The target was a bacterial Cupin 2 conserved barrel domain-containing protein: MAIIRIYTGPDGKSHFQDVEPKLEPRGDQSESAELIPGSGIVIRRFEPKRTNPWHHAPGRYAVFTLSGAVDIEIGDGTVRRLGSGDILIAEDLTGQGHATREVGPESRVSIFVPLP

The starting binder was an antibody Fv with heavy and light variable domains: VH: QITLKESGPTLVKPTQTLTLTCSFSGFSLTDINVGVGWIRQPPGKALEWLALIRGDDIKHHTTSLKTRLTISKDTSKNQVVLTMTNMDPVDTATYYCARSSREGPPSPWTFGIWGQGTTVTVSS VL: ELVLTQPPSVSAAPGQKVTISCSGSSSNSGILGVSWYQQLPGTAPKLLIYDDDDRASGIPDRFSGSKSGTSATLGITGLQTGDEADYYCGTRPSGSTVYVFGGGTELTVL

The predicted pose of the binder on its target:
């Protein structure tokens, strides 16, 4: 499982950041991080090899991939692949943005959660 | 017809700087989805990717040689130049340039069209 | 860093089929699309397969590619003596801008 944040840097370009959640013991043999409020869920399914050309995030989203995978490219040519169990925090709200391509052969299914 | 051809010295002494030129025709190196890469092959050994320059001038280098490699292009001459400093006998190899392309970001890059290669020997 | 491991050699008789494996063995997780290259003796490499399973222009159907996880396979059916060559896989690691070739596989057609 990877948690990856994408954000706009001072150079006006998107950057990747690996995120480690701060998990704290709850005393019941479990751990939890702090609550992150979200406004709901949208389930999306994407056709294999579908592309989305350069764009920035329209708002802050947490994206939870359940099946399939997507490749995300940023301006320096770096590409990250996010598959089942990976989480994207999309915060590149301005600038050049990123491009995406669905990997396949499976359709990707992801949950999109708008963040405040 | 897309073609690429490597040129430069065939013999270099240890510690000298190697400069290789890739001259190409049939395409312009101006598209973000097109690049020219350099790959070498020591005698009897595997291919080793060295560097890539994209049409938008973004450059990438193999990690182990990053401090020794410089890649540049002259779009008006249809040329790409690779410079490698501090040559050593282990750098003896055939050096290829190749056109790299993709259908669009982030589609995978491929090396679809290669030059014939130029053999560089590093010897006293 | 990503290392792509291929068997050093494989062999089969004319008319038969052979597979060549390409396995990721590095600490990097995930790889992007895999390409396969043929290098005939004394020549430059030639692209066969890209994006895991797409054939390059002019490549016959008896060449095929597949990928499962970090492992990729080149398949060659109806072997001909002209298929004797070195075969290389290539890819780019997820999260990286470098390109990596496998160690190569020598195919002998007996």
């Amino acid at each position: 499982m990877a948690i990856i944040r994408i954000y706009t840097g001072p150079d006006g370009k998107s950057h990747f950041q690996d995120v480690e959640p701060k998990l704290e013991p709850r005393g019941d043999q479990s751990e939890s991080a702090e609550l992150i409020p979200g406004s709901g869920i949208v389930i999306r399914r994407f056709e294999p090899k579908r592309t989305n050309p350069w764009h920035h995030a329209p708002g802050r989203y947490a994206v939870f991939t359940l099946s399939g995978a997507v490749d995300i490219e940023i301006g320096d040519g770096t590409v990250r692949r996010l598959g089942s169990g990976d989480i994207l925090i999309a915060e590149d709200l301005t600038g050049q943005g990123h491009a995406t391509r669905e990997v396949g052969p499976e359709s990707r299914v992801s949950i999109f959660v708008p963040l405040p | 017809q897309i073609t690429l051809k490597e040129s430069g010295p065939t013999l270099v002494k240890p510690t000298q700087t190697l400069t290789l030129t890739c001259s190409f025709s049939g395409f312009s190196l101006t598209d973000i989805n097109v690049g020219v890469g350099w790959i070498r092959q020591p005698p009897g050994k595997a291919l080793e990717w060295l560097a890539l320059i994209r049409g938008d001038d973004i450059k990438h280098h193999t990690t182990s040689l990053k401090t020794r490699l410089t890649i540049s292009k002259d779009t008006s001459k249809n040329q790409v130049v690779l410079t490698m400093t501090n040559m050593d006998p282990v750098d003896t190899a055939t050096y290829y340039c190749a056109r790299s392309s993709r259908e669009g970001p982030p589609s995978p890059w491929t090396f679809g069209i290669w030059g014939q290669g130029t053999t560089v020997t590093v010897s006293s | 860093e990503l290392v792509l491991t291929q068997p050093p050699s494989v062999s089969a008789a004319p008319g038969q089929k052979v597979t060549i494996s390409c396995s990721g063995s590095s600490s990097n997780s995930g790889i992007l699309g895999v390409s396969w290259y043929q290098q005939l003796p004394g020549t430059a490499p030639k692209l066969l397969i890209y994006d895991d399973d797409d054939r390059a222009s002019g490549i016959p159907d008896r060449f095929s590619g597949s990928k499962s996880g970090t492992s990729a396979t080149l398949g060659i059916t109806g072997l001909q003596t002209g298929d004797e060559a070195d075969y290389y896989c290539g890819t780019r690691p997820s999260g990286s801008t470098v390109y990596v070739f496998g160690g190569g596989t020598e195919l002998t057609v007996l």

The site lay mostly on target strands, from Asp71 to Arg81 and from Ala99 to Arg101, with Lys49 nearby and loops contributing Trp54, Gly75 and Asp76. Residues are numbered sequentially along each chain, not by an antibody convention. All structures and outcomes here were computed, and none was measured.

In the starting model, heavy Arg54 and Arg102 formed salt bridges with target Glu73, while light Asp51 paired with target Lys49 and Arg101. The CDR-H3 loop rested on the strands, and CDR-L3 ran alongside target Gly77 to Arg81. Each variant was compared with the parent sequence, meaning the best design up to that point.

Heavy Ser107 to Trp with light Asp51 to Ser was predicted to be very harmful. The original serine had hydrogen-bonded to target Arg101, and the aspartate had complemented both that arginine and Lys49. No reliable binding arrangement emerged for the variant. Added bulk, lost negative charge or both could have been responsible.

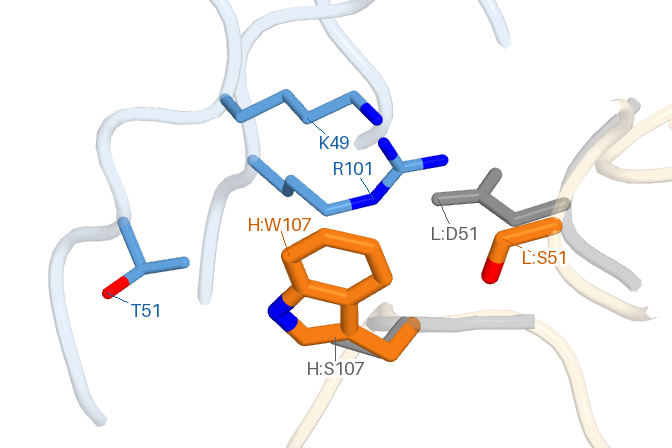
Heavy Ser107 to Trp and light Asp51 to Ser, with old side chains gray, new ones orange, and target Lys49, Thr51 and Arg101 blue. Dashes in these pictures mark polar contacts in a single prediction; only those that persist from model to model count as bonds in the text.

The variant combining heavy Pro106 to Ala and light Thr97 to Arg was expected to be a stronger binder. Alanine kept the proline's packing against target Asp71, Thr100 and Arg101, gave up Val79 and Ala99, and made a backbone hydrogen bond to Glu73. Heavy Pro105 also lost touch with target Ala99. Where the threonine had met only target Thr78, the longer arginine lay along Asp76, Gly77 and Thr78 and hydrogen-bonded to the Asp76 backbone. Either mutation could have supplied the gain, and both entered the parent sequence.

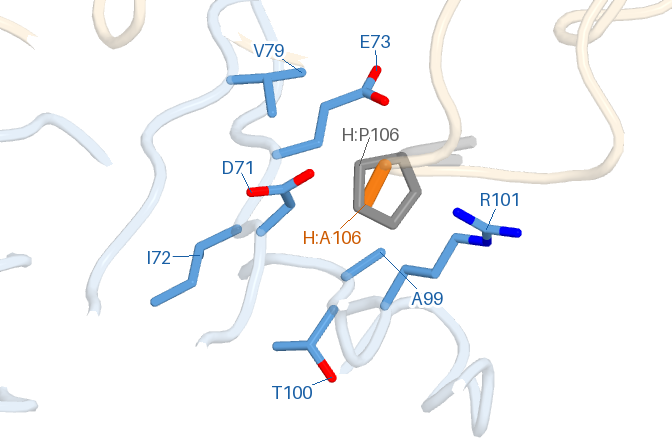
Heavy Pro106 to Ala among target Asp71, Glu73, Val79, Thr100 and Arg101.

Changing heavy Ser107 to Asp and light Arg97 to Gln was expected to give a much weaker binder. The serine had engaged target Arg101 and the arginine had covered Asp76 to Thr78, but the variant could not be placed with confidence. An acid near target Arg101 might have looked attractive, yet it did not rescue this pair.

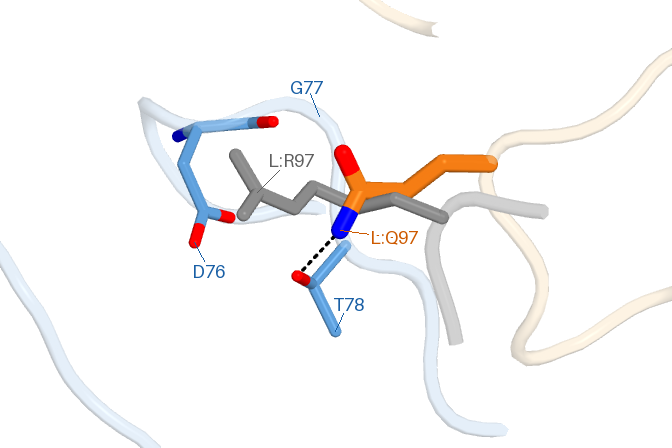
Light Arg97 to Gln beside target Asp76, Gly77 and Thr78.

Heavy Lys59 to Thr and light Ser96 to Lys were together predicted to be helpful. Heavy position 59 had no persistent target contact before or after, and light position 96 only grazed target Thr78 and Val79 in either form. Neighboring light Arg97, however, gained a salt bridge with target Asp76, suggesting an indirect benefit. Both mutations were carried forward.

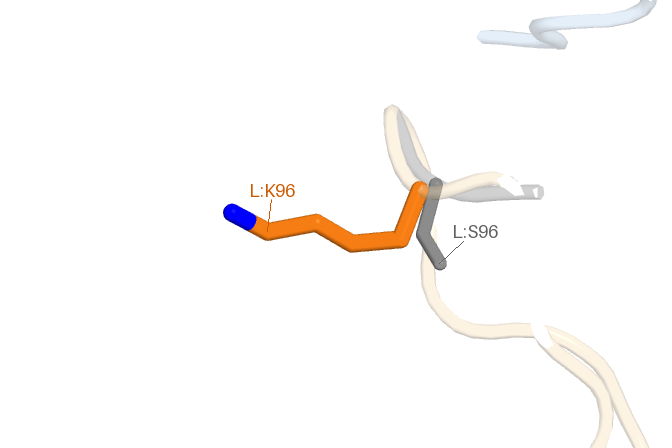
Light Ser96 to Lys, with no target residue near enough to draw.

On its own, heavy Ala106 to Arg was predicted to be severely harmful. Alanine had nestled against target Asp71, Thr100 and Arg101, and with arginine no convincing complex formed in the model. Despite the nearby acids, a long cationic side chain probably lacked room or was repelled by target Arg101.

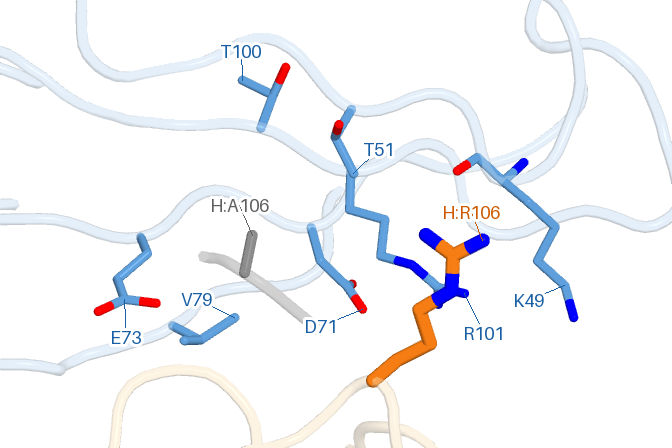
Heavy Ala106 to Arg, overlaid on the parent pose near target Asp71, Glu73, Thr100 and Arg101.

With heavy His60 to Asn and light Leu32 to Gln, a far weaker binder was expected. The histidine's faint contact with target Asp76 and Gly77 disappeared, while glutamine still lay against target Val79 as leucine had. A polar amide may have suited that hydrophobic valine poorly, but these modest contact changes did not explain so large a drop.

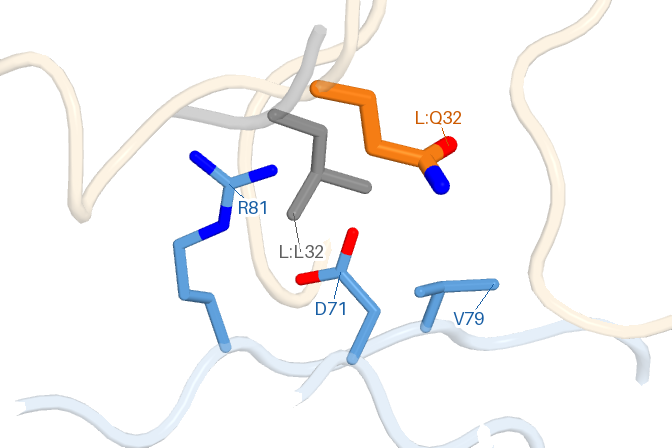
Light Leu32 to Gln near target Asp71, Val79 and Arg81.

Pairing heavy Pro105 to Phe with light Arg97 to Lys was predicted to do substantial harm. Proline had rested on target Trp54, whereas phenylalanine sat against Asp71, Glu73, Val79 and Arg101 in a shifted pose. Lysine retained the arginine's packing and its salt bridge to target Asp76, and added hydrogen bonds. Other contacts appeared too, including heavy Ile32 against target Trp54, but heavy Arg54 and Arg102 lost their salt bridges to target Glu73. That loss plausibly outweighed the gains.

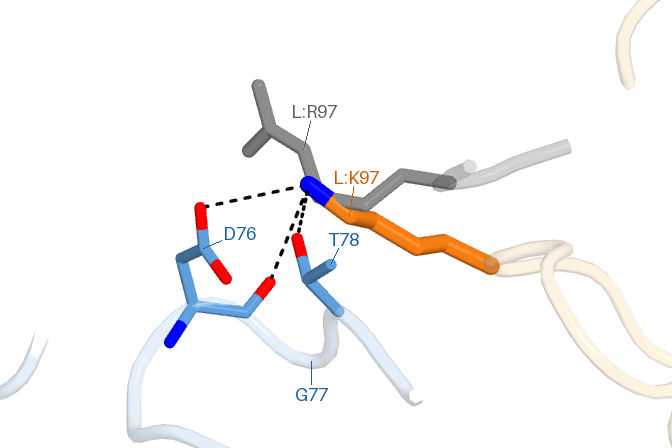
Light Arg97 to Lys alongside target Asp76, Gly77 and Thr78.

Light Leu32 to Asp plus light Ser94 to Lys yielded what was expected to be a much weaker binder. Leucine had covered target Val79, and serine had hydrogen-bonded to the backbone of target Arg81. Putting charges at both positions left no dependable pose, and their separate effects remained unknown.

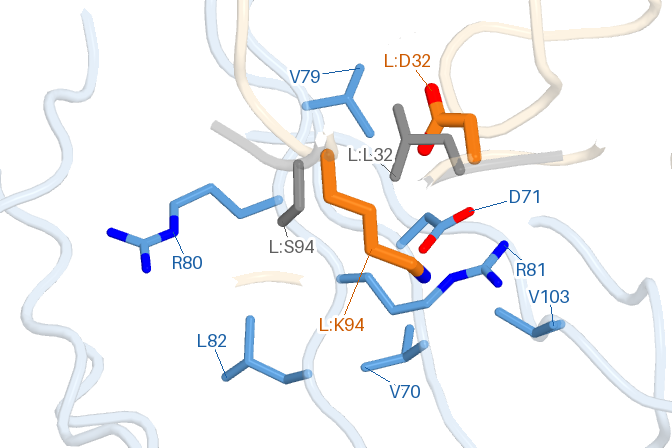
Light Ser94 to Lys and Leu32 to Asp, superimposed on the parent pose by target Asp71, Val79, Arg80 and Arg81.

The single mutation light Asp51 to Phe was predicted to be highly harmful. An aromatic ring could not replace the salt bridges to target Lys49 and Arg101, and the antibody's placement became uncertain. Along with the earlier variant carrying serine here, this suggested that the basic patch needed an acidic partner.

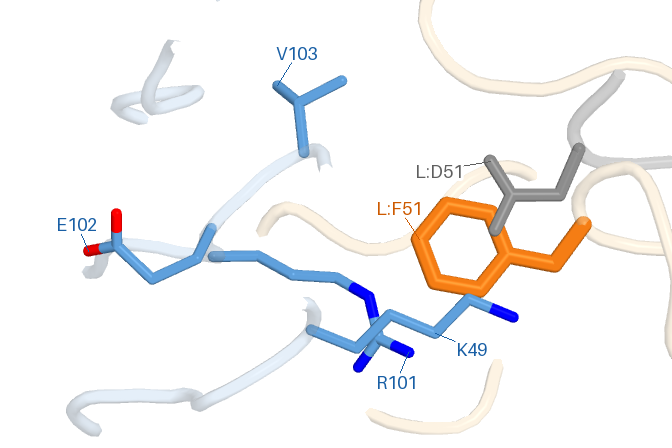
Light Asp51 to Phe near target Lys49, Arg101, Glu102 and Val103.

For heavy Pro105 to Thr with light Arg97 to Gln, the prediction was a far weaker binder. The parent sequence had used these residues to touch target Trp54 and to pair with target Asp76, respectively, and the variant had no trustworthy pose. Glutamine could not form that salt bridge, and threonine may have loosened CDR-H3.

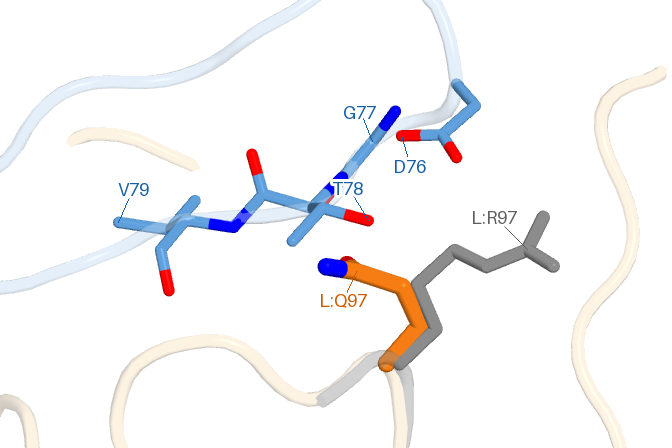
Light Arg97 to Gln, laid onto the parent pose beside target Asp76 through Val79.

Heavy Ala106 to Asn together with light Asp53 to Trp was predicted to be very harmful. Asparagine traded alanine's contacts for a hydrogen bond to the target Asp71 backbone and packing against Glu73. Tryptophan reached target Lys49, Gly104 and Pro105 from a previously unengaged position. Meanwhile, heavy Pro105 left target Trp54 and heavy Ser107 lost its hydrogen bond to target Arg101, so the new contacts apparently came at the expense of CDR-H3's fit.

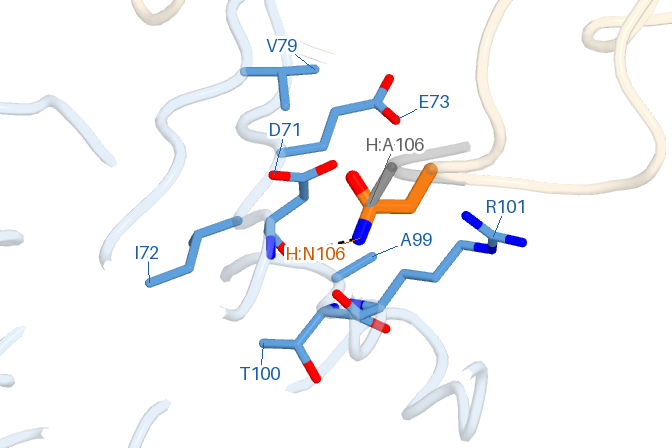
Heavy Ala106 to Asn among target Asp71, Glu73, Thr100 and Arg101.

A variant carrying heavy His60 to Val and light Leu32 to Asp was expected to bind much more weakly. Valine lost the histidine's glancing contacts. Aspartate exchanged leucine's packing on target Val79 for a salt bridge with Arg81, but also sat close to Asp71, where repulsion may have offset that gain. In addition, light Arg97 lost its salt bridge to target Asp76, and light Arg92 swapped its hydrogen bond to target Gly77 for packing on Val79.

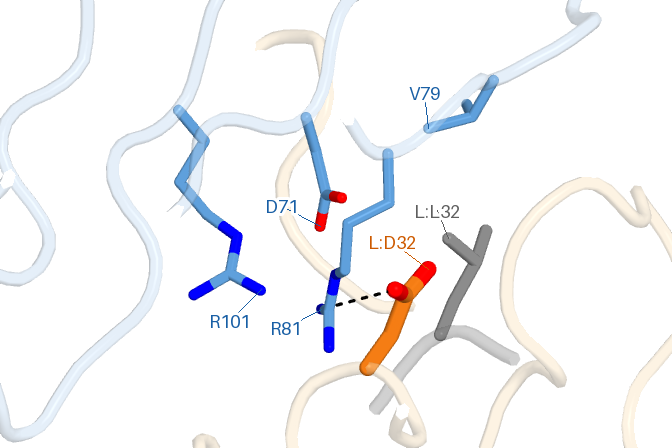
Light Leu32 to Asp with target Asp71, Val79, Arg81 and Arg101.

Mutating light Gly95 to Glu was predicted to be strongly harmful. Glycine had shared a main-chain hydrogen bond with target Val79, whereas glutamate made no lasting contact. Light Leu32 also came away from that valine, and new contacts elsewhere did not compensate. Having no side chain had probably let glycine bring CDR-L3 close to the target strand.

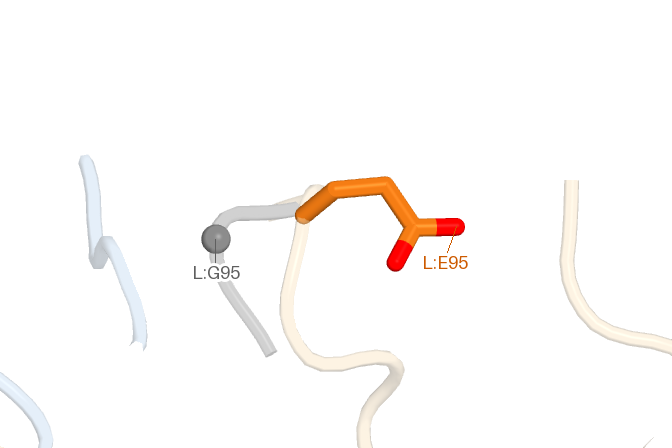
Light Gly95 to Glu, with the parent laid onto the variant's pose and no target residue close enough to draw.

Heavy Arg102 to Lys was expected to make a much weaker binder. Arginine had formed a salt bridge with target Glu73, and although lysine preserved the charge, no clear pose was found. The reach or hydrogen-bonding geometry of the guanidinium group seemed to matter.

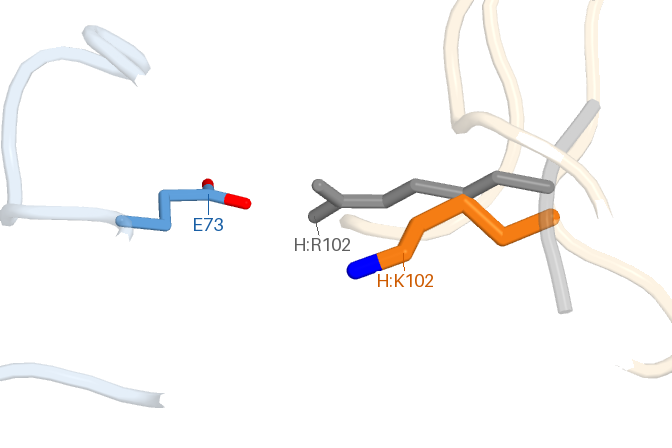
Heavy Arg102 to Lys, overlaid on the parent pose next to target Glu73.

At the same position, heavy Arg102 to Asn was predicted to be very harmful. Short and neutral, asparagine could not reproduce the salt bridge to target Glu73, and the complex again could not be modelled confidently. This supported a specific need for arginine.

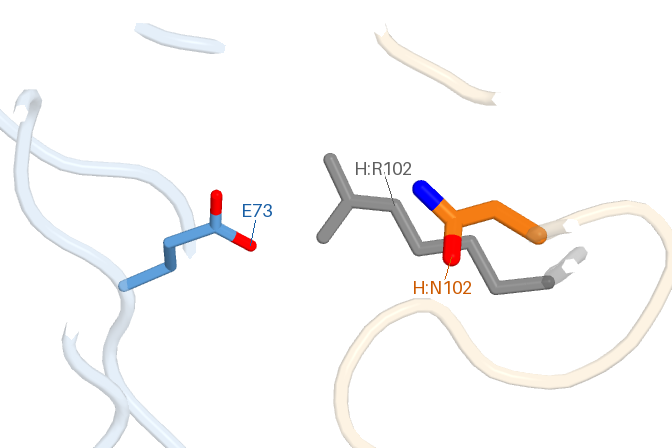
Heavy Arg102 to Asn, placed on the parent pose beside target Glu73.

Light Arg92 to Val was predicted to be helpful, and it was kept. Arginine had hydrogen-bonded to the backbone of target Gly77, while valine made no consistent target contact, and light Arg97 lost its salt bridge to target Asp76. The contacts did not explain the improvement, though an effect on the shape of CDR-L3 was possible.

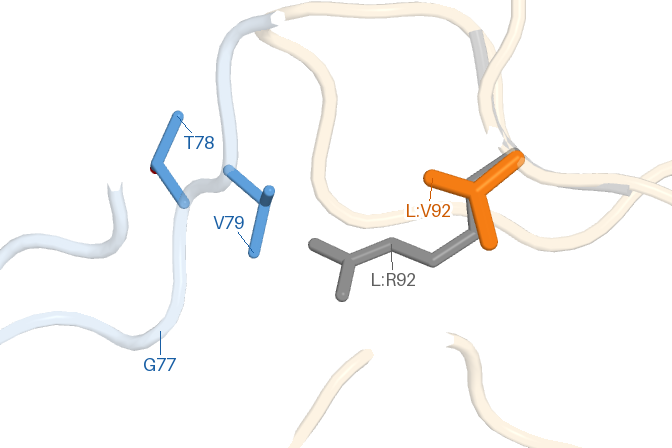
Light Arg92 to Val near target Gly77, Thr78 and Val79.

The best design overall combined heavy Lys59 to Thr and Pro106 to Ala with light Arg92 to Val, Ser96 to Lys and Thr97 to Arg. It had a confidently modelled interface and was expected to be a far stronger binder than the starting antibody: VH: QITLKESGPTLVKPTQTLTLTCSFSGFSLTDINVGVGWIRQPPGKALEWLALIRGDDITHHTTSLKTRLTISKDTSKNQVVLTMTNMDPVDTATYYCARSSREGPASPWTFGIWGQGTTVTVSS VL: ELVLTQPPSVSAAPGQKVTISCSGSSSNSGILGVSWYQQLPGTAPKLLIYDDDDRASGIPDRFSGSKSGTSATLGITGLQTGDEADYYCGTVPSGKRVYVFGGGTELTVL

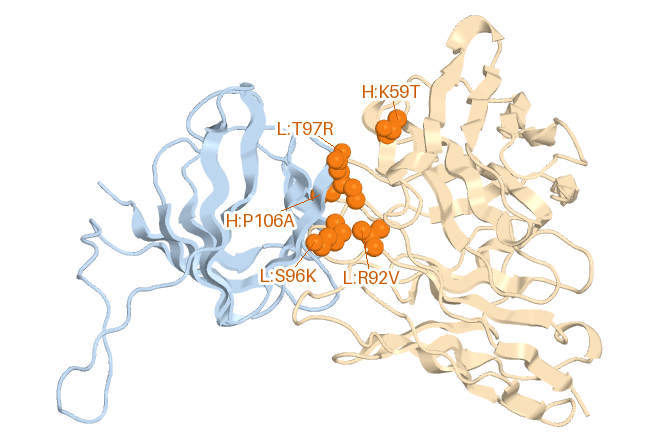
The whole final complex, with the target pale blue, the binder pale orange and side chains that differ from the start as orange spheres.

Against this target, the predictions favored matched charges around a close-fitting center. Target Glu73 was served by arginines at heavy 54 and 102, and lysine was no substitute at 102. Target Lys49 and Arg101 called for an acid at light 51, supported in the final model by light Asp54 and heavy Glu103. Small residues suited the close approaches, with alanine at heavy 106 and glycine at light 95.

With less certainty, because they changed only in pairs, the predictions also favored hydrophobic light Leu32 on target Val79, light Arg97 along target Asp76 to Thr78, heavy Pro105 on target Trp54, and hydrogen-bonding serines at heavy 107 and light 94. They argued against bulky replacements at heavy 105 to 107, polar or acidic residues at light 32, and new contacts gained at the cost of the Glu73 salt bridges or the backbone pairing with target Val79.